The target is a BIG2 domain-containing protein from Bacillus, possibly just one domain of it: MLSSFRLQKHFTTSSYAKTQTDTPHIKLVPSVVPVIGVQLHKAKLKLKAGQRAELTAAVLPSLASNQELIWTSNSPDIVEINATKHKAIVTGKQAGRAVIIVTTAEGKFRDLCIVHVQPYITKPK

The starting binder is an antibody Fv: VH: EVQLVQSGAEVKKPGASVKVSCKASGYTFTDHSIHWVRQAPGQGLEWIGYIYPKSGKTTYRRKFQGRVTMTADTSTSTVYMELSSLRSEDTAVYYCARGTEDNQTPDYWGQGTLVTVSS VL: DVQVTQSPSSLSASVGDRVTITCRSSQSISNEEVSFLYSWYLHKPGKAPQLLIYEASKRFSGVPDRFSGSGSGTDFTLTISSLQPEDFATYYCQQTLNTPRTFGQGTKVEIK

Computed backbone of the complex, before any changes:
Amino acid sequence: MLSSFRLQKHFTTSSYAKTQTDTPHIKLVPSVVPVIGVQLHKAKLKLKAGQRAELTAAVLPSLASNQELIWTSNSPDIVEINATKHKAIVTGKQAGRAVIIVTTAEGKFRDLCIVHVQPYITKPK
Amino acid sequence: EVQLVQSGAEVKKPGASVKVSCKASGYTFTDHSIHWVRQAPGQGLEWIGYIYPKSGKTTYRRKFQGRVTMTADTSTSTVYMELSSLRSEDTAVYYCARGTEDNQTPDYWGQGTLVTVSS
Amino acid sequence: DVQVTQSPSSLSASVGDRVTITCRSSQSISNEEVSFLYSWYLHKPGKAPQLLIYEASKRFSGVPDRFSGSGSGTDFTLTISSLQPEDFATYYCQQTLNTPRTFGQGTKVEIK
Repeated sequence: MLSSFRLQKHFTTSSYAKTQTDTPHIKLVPSVVPVIGVQLHKAKLKLKAGQRAELTAAVLPSLASNQELIWTSNSPDIVEINATKHKAIVTGKQAGRAVIIVTTAEGKFRDLCIVHVQPYITKPK
Repeated sequence: EVQLVQSGAEVKKPGASVKVSCKASGYTFTDHSIHWVRQAPGQGLEWIGYIYPKSGKTTYRRKFQGRVTMTADTSTSTVYMELSSLRSEDTAVYYCARGTEDNQTPDYWGQGTLVTVSS
Repeated sequence: DVQVTQSPSSLSASVGDRVTITCRSSQSISNEEVSFLYSWYLHKPGKAPQLLIYEASKRFSGVPDRFSGSGSGTDFTLTISSLQPEDFATYYCQQTLNTPRTFGQGTKVEIK
């Protein structure tokens, strides 16, 4: 009972006596499985400047029809991202804290990862 | 002490451009972002965007994308914000503010520059 | 866009009063760990805005201890424990969780 596709009738009646009648042509419309969320595999990352890590996202449910994601960094000069579909390569650019947000195109569901880029220069000065 | 000193008031006609300067002192200029925020008469604070002087990288609020340009001159420790295709609703006081290193929170602010757009 | 909504929009108070201003974020993630992305400012006409509280609860340099901030997730509060004559101003919260880095609409604190 968890089927998420919508059935529209697409029938072609071909019995000999029935094929001479104007039988309604009922189309099956594929079910649309709505997005209900998104989840990143990590809520936190710790990087050194120049270091890279991988961050992955899952659209919920996994069978959701619209899998499109938008990836953003609130501070690209602290943390830069390069993303394709469900994966982002996260690069620490300089010391500080930034937030990576993934947003579903459908429903605008969000998840976030806080990235702490470690200071590059050691003390004392 | 940290100081941000802005250029003087400007009066412009619709369709013109304005370029506001923000000269920084009292800290390492290239270590901090500079944010621009405006306040129209009777309105609240509106964030425009920021520039990071070390890289020259900018981030603009979408409504200003295509009309705003921020630049930095590290030799004079000065940031500029240029706003083009001015409209009467662009009349406001424009502030520059320094972002903290950790998370780019505006901490020290310039005195503001009144830009008046009138026919 | 993440919006932040302040309450009240204005209030009247006397010197010595305790004042509380709230800020509610429209972001759907109720995560205490993003508190570091919220700040409070004081703004008087003709003067530059001044940072009061950063990271939701930390007082900026030189800010008197009558100013305090608290909150987590989507709800944040600025409290002035005993209002002084210099505290009559407009107060703004700001979020930096996402671009644009929006301010609240402001809370004007007026003398009664």

Numbering runs sequentially along each chain. Binder residues are marked heavy or light, and all others belong to the target. The structures and binding outcomes here are computed, and none has been checked by experiment.

The site combines a polar loop, Asn74 to Ile78, with a face of strands where hydrophobic Val99, Ile101, Leu112 and Ile114 lie among basic Lys44, Arg97 and Arg110. The heavy chain meets Asp77, Gln94 and Arg97, while the light chain covers the strands and reaches Asn74 and Ser75.

## Mutant 1: heavy Y52K and K54L, light N98Y

In CDR-H2, heavy Tyr52 lies against Asp77 and hydrogen-bonds to Gln94, while heavy Lys54 has no steady partner. Light Asn98, in CDR-L3, rests on Ile101. The mutant is predicted to weaken binding relative to the start.

Heavy Lys52 forms a salt bridge with Asp77 but gives up Gln94, heavy Leu54 stays unengaged, and light Tyr98 adds contact with Arg110. Heavy Tyr50 and heavy Asp102 lose their bonds to Asp77 and Arg97 respectively, which may outweigh the additions.

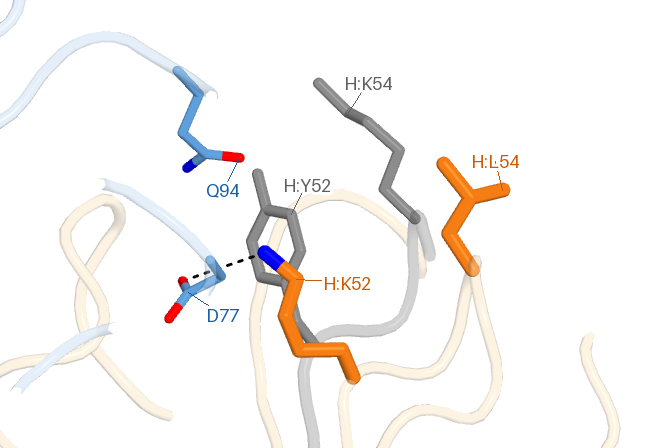
Heavy Y52K and K54L beside Asp77 and Gln94, with old side chains gray, new ones orange and target residues blue. The close-ups each come from a single predicted structure, whose polar contacts are dashed; the text goes by what most predictions agree on, which may be fewer bonds.

## Mutant 2: light L37N

Light Leu37, in CDR-L1, only grazes Asn74 and Val99. Replacing it brings a large predicted loss.

The complex can no longer be modelled with confidence, so there are no new contacts to interpret. Leucine may support its own loop or suit the nonpolar Val99, but such faint contacts cannot explain the size of the effect.

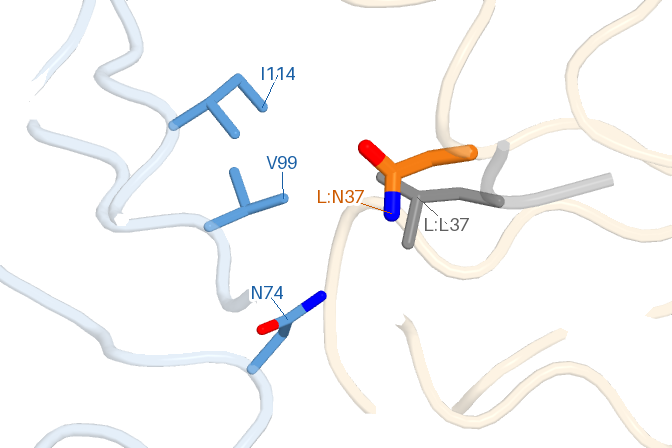
Light L37N with Asn74, Val99 and Ile114.

## Mutant 3: light T99I

Light Thr99, in CDR-L3, makes no lasting contact with the target. Isoleucine is predicted to strengthen binding, and this mutant becomes the current lead.

Light Ile99 packs against Asn74, and heavy Lys57 settles onto Pro76. Isoleucine keeps threonine's branching and adds nonpolar reach, probably covering loop surface that was unused.

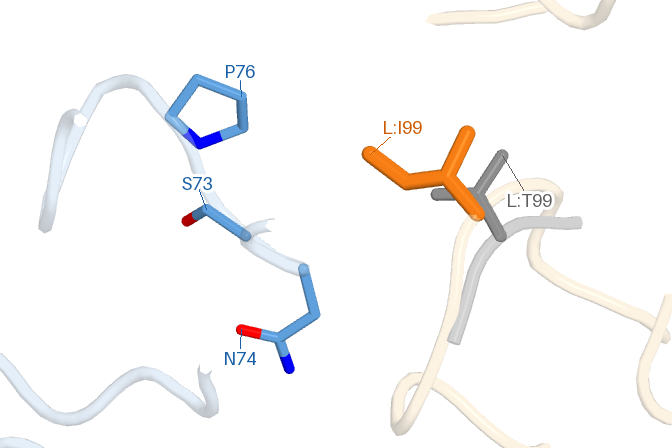
Light T99I with Ser73, Asn74 and Pro76.

## Mutant 4: heavy D102I, light L37Y

Heavy Asp102, in CDR-H3, holds Arg97 through a salt bridge and a hydrogen bond between backbones. Light Leu37 now rests on Val99. The pair gives a predicted loss against the current lead.

Heavy Ile102 keeps the backbone bond and lies along Arg97, while light Tyr37 touches Arg97 and Val99. This packing may be a poor trade for the salt bridge, though light-chain contacts with Ile101 and Ile114 are also lost.

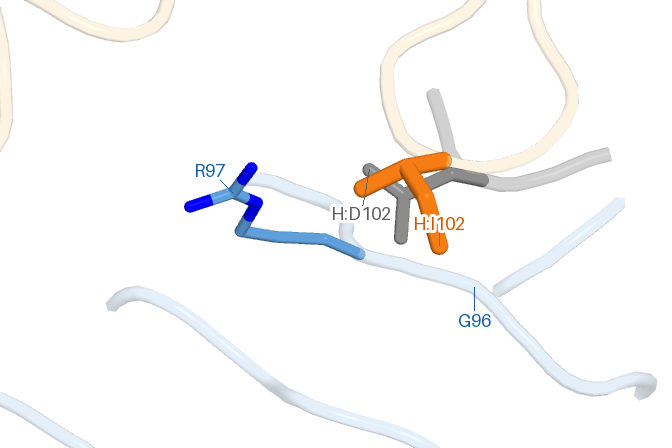
Heavy D102I with Gly96 and Arg97.

## Mutant 5: light L37K

Lysine replaces light Leu37 where it meets Val99. Binding is predicted to weaken sharply.

No reliable bound arrangement emerges. A positive charge plausibly sits badly beside nonpolar Val99 and basic Arg97.

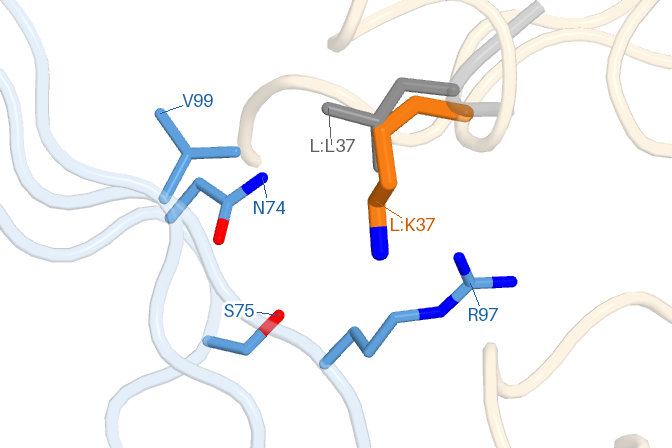
Light L37K with Asn74, Ser75, Arg97 and Val99.

## Mutant 6: light E33Q, E55W and I99Q

Light Glu33 in CDR-L1 and light Glu55 in CDR-L2 form salt bridges with Lys44 and Arg97 respectively, and light Ile99 covers Asn74. The result is a large predicted loss.

The binder's placement becomes uncertain. Removing acids that face a basic surface is a likely cause, but the bulky tryptophan or the missing isoleucine could contribute.

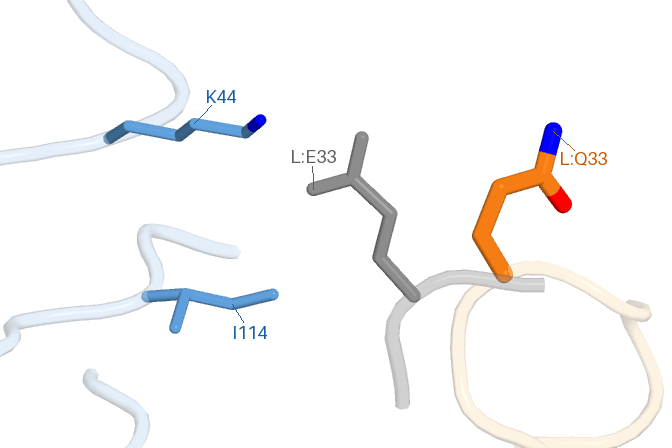
Light E33Q with Lys44 and Ile114, the mutant overlaid on the earlier design's pose.

## Mutant 7: heavy Y52N

Heavy Tyr52 packs against Asp77 and Gln94, hydrogen-bonding to the latter. Asparagine yields a predicted gain and joins light T99I in the current lead.

Heavy Asn52 hydrogen-bonds to both residues, and heavy Lys57 gains contact with Asp77. A compact amide that both donates and accepts hydrogen bonds seems to suit this polar pair, whereas the lysine of mutant 1 engages only Asp77.

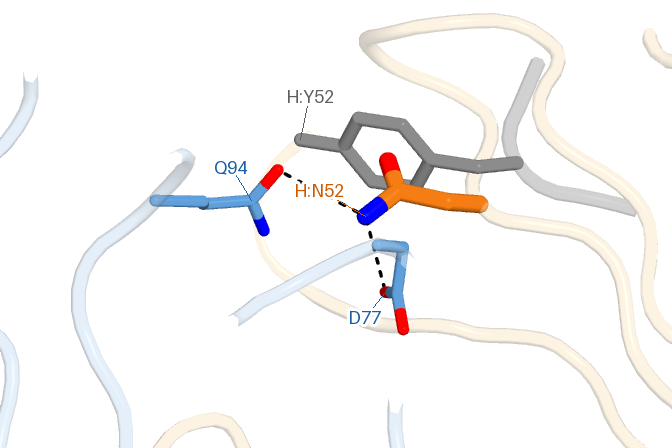
Heavy Y52N with Asp77 and Gln94.

## Mutant 8: light L37I, I99L and R101E

Light Leu37 touches Val99, and light Ile99 touches Asn74 and Pro76. Light Arg101, in CDR-L3, hydrogen-bonds to Ser75 and the Asn74 backbone. Together the mutations are predicted to weaken binding greatly.

Light Leu99 preserves its contacts, but light Ile37 slips off Val99 and light Glu101 finds no stable partner. Glutamate cannot donate arginine's hydrogen bonds and may be repelled by Asp77. Light position 37 is sensitive on its own, however, so the cause may be shared.

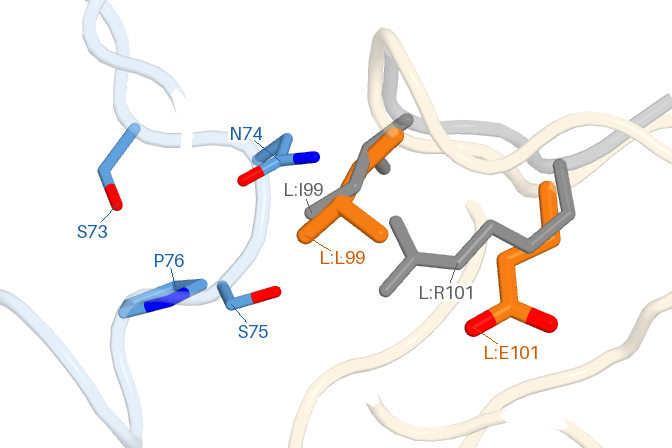
Light I99L and R101E with Ser73, Asn74, Ser75 and Pro76.

## Mutant 9: heavy K57S and Q104H

Heavy Lys57, in CDR-H2, lies over Pro76 and Asp77. Heavy Gln104, in CDR-H3, hydrogen-bonds to Ser75 and Asp77 and touches Ile78. A predicted gain carries both mutations into the current lead.

Heavy Ser57 merely brushes Asp77. Heavy His104 drops the Ser75 bond, keeps the Asp77 bond, and packs against Asp77 and Ile78. Its ring may fit the loop more snugly, but neither mutation is tested alone.

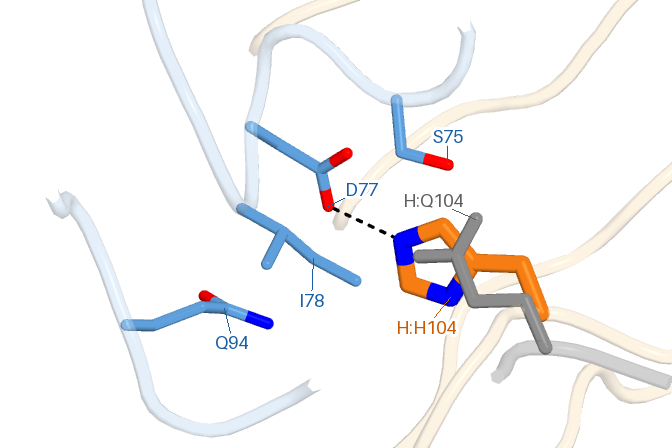
Heavy Q104H with Ser75, Asp77, Ile78 and Gln94.

## Mutant 10: heavy E101M and D102L, light I29D

Heavy Glu101 skims Ile78, Ala95 and Gly96, and heavy Asp102 pairs with Arg97. Light Ile29, in CDR-L1, lies across Arg110, Asp111 and Leu112. This combination is predicted to weaken binding.

Heavy Met101 remains peripheral, heavy Leu102 retains only the backbone bond, and light Asp29 hardly reaches Arg110. The lost salt bridge echoes mutant 4, though the lost strand packing could matter as much.

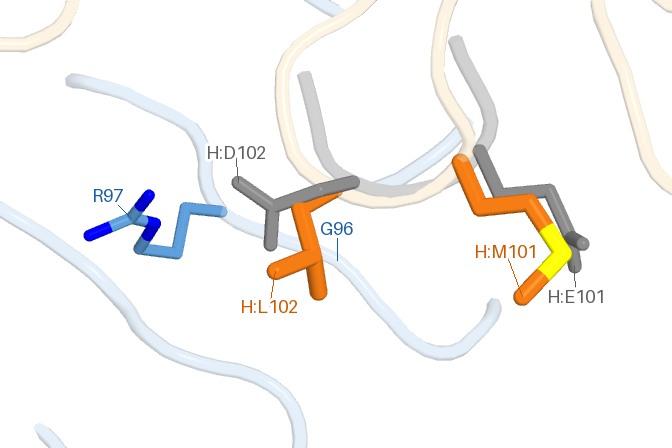
Heavy D102L and E101M with Gly96 and Arg97.

## Mutant 11: heavy Y50K, light E33A

Heavy Tyr50, in CDR-H2, packs against and hydrogen-bonds to Asp77, while light Glu33 pairs with Lys44. A large predicted loss follows.

Heavy Lys50 makes a salt bridge with Asp77, but light Ala33 loses Lys44. Heavy His104 shifts its hydrogen bonding away from Asp77, and heavy Asp102 loses its backbone bond to Arg97. As in mutant 1, a lysine facing Asp77 may unsettle its neighbors, although its effect cannot be separated from the alanine's.

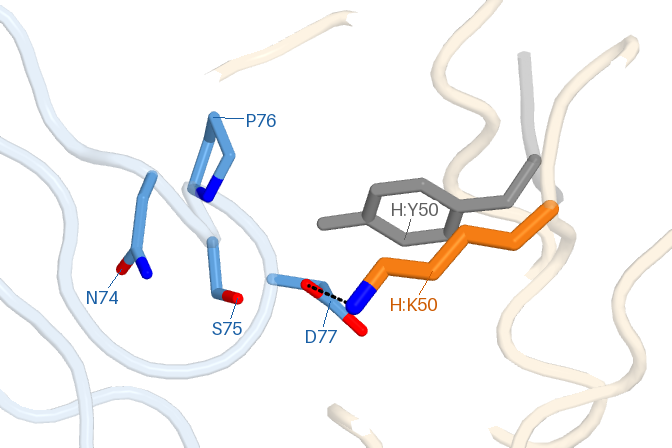
Heavy Y50K with Asn74, Ser75, Pro76 and Asp77.

## Mutant 12: light I29V, T96S and N98D

Light Ile29 spans Arg110 to Leu112, light Thr96 bonds through its backbone to Asn74, and light Asn98 touches Ile101. The mutant is predicted to strengthen binding and becomes the current lead.

Light Val29 still covers Arg110 and Leu112, and light Ser96 keeps the backbone bond. Light Asp98 stays on Ile101 and adds a salt bridge to Arg110, which also gains a hydrogen bond with light Gln27. The new charge pair is a plausible reason, but the gain belongs to the set.

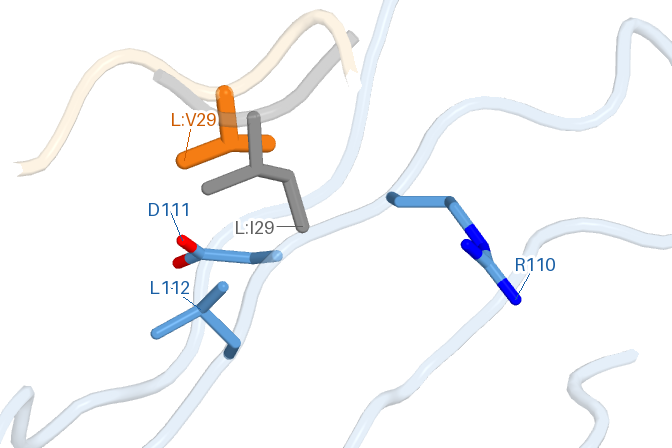
Light I29V with Arg110, Asp111 and Leu112.

## Mutant 13: heavy D102E, light V29I and V34L

Heavy Asp102 holds Arg97, light Val29 meets Arg110 and Leu112, and light Val34 also rests on Leu112. Predicted binding is essentially unchanged, so the current lead stays.

Heavy Glu102 preserves the Arg97 interactions, light Ile29 adds Asp111, and light Leu34 adds Ile114, while light Gln27 loses its Arg110 bond. These positions appear to tolerate slightly larger side chains of the same chemistry.

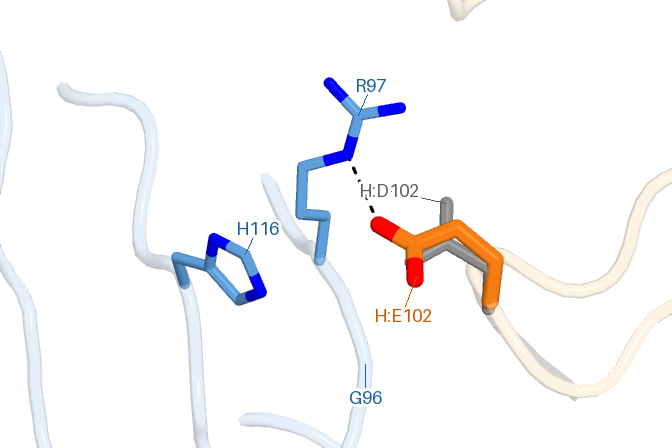
Heavy D102E with Gly96, Arg97 and His116.

## Mutant 14: heavy H104Y, light V29I and V34A

Heavy His104 engages Asp77 and Ile78. Light Val29 touches Arg110 and shares Leu112 with light Val34. The outcome is a predicted loss.

Heavy Tyr104 leaves the polar loop for the backbones of Arg97 and Ala98. Light Ile29 adds Asp111, but light Ala34 scarcely reaches Leu112, and light Asp98 loses its salt bridge. Since mutant 13 accommodates light Ile29, the longer tyrosine and shorter alanine are the likelier causes.

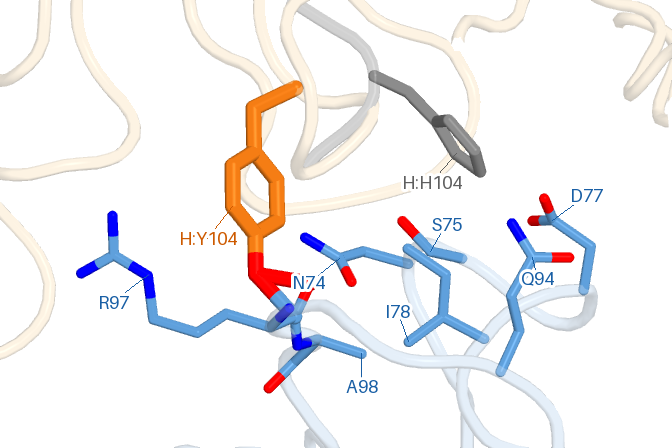
Heavy H104Y with Asn74, Ser75, Asp77, Ile78, Gln94, Arg97 and Ala98.

## The final design and what the target favors

Mutant 12 is the best overall, with a large predicted gain over the start. It carries heavy Y52N, K57S and Q104H, and light I29V, T96S, N98D and T99I. Its confidently modelled interface also shows heavy Glu101 forming a salt bridge with Lys123.

Final sequence: VH: EVQLVQSGAEVKKPGASVKVSCKASGYTFTDHSIHWVRQAPGQGLEWIGYINPKSGSTTYRRKFQGRVTMTADTSTSTVYMELSSLRSEDTAVYYCARGTEDNHTPDYWGQGTLVTVSS VL: DVQVTQSPSSLSASVGDRVTITCRSSQSVSNEEVSFLYSWYLHKPGKAPQLLIYEASKRFSGVPDRFSGSGSGTDFTLTISSLQPEDFATYYCQQSLDIPRTFGQGTKVEIK

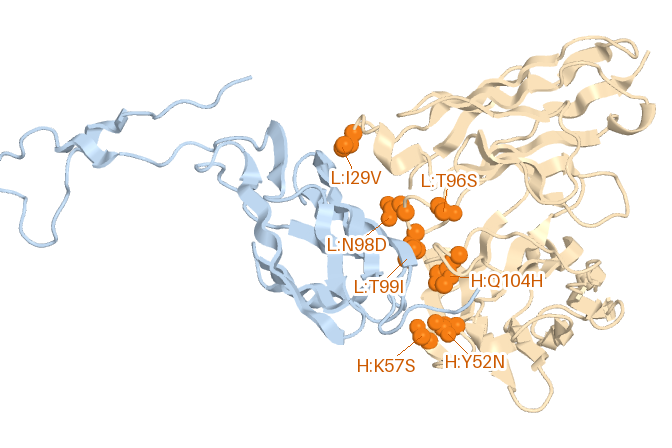
The final complex, with the target pale blue, the binder pale orange and side chains that differ from the start as orange spheres.

The predictions favor acids opposite the target's basic residues: light Glu33 at Lys44, light Asp98 at Arg110, and light Glu55 with heavy Asp102 or Glu102 at Arg97. On the strands they favor nonpolar side chains, with light Val29 and Val34 over Leu112, light Phe36 on Ile114, and light Leu37 and Leu97 near Val99. At the polar loop they favor hydrogen bonds from heavy Tyr50, Asn52 and His104 to Asp77, along with light Arg101 bonding to Asn74 and Ser75 and light Ile99 covering Asn74.

The clearest thing to avoid is a polar or charged residue at light position 37. On the less direct evidence of combined mutations, the predictions also disfavor lysines at heavy positions 50 and 52, removing the acids facing Lys44 and Arg97, reversing the charge of light Arg101, tyrosine at heavy position 104, and giving up the packing over Leu112.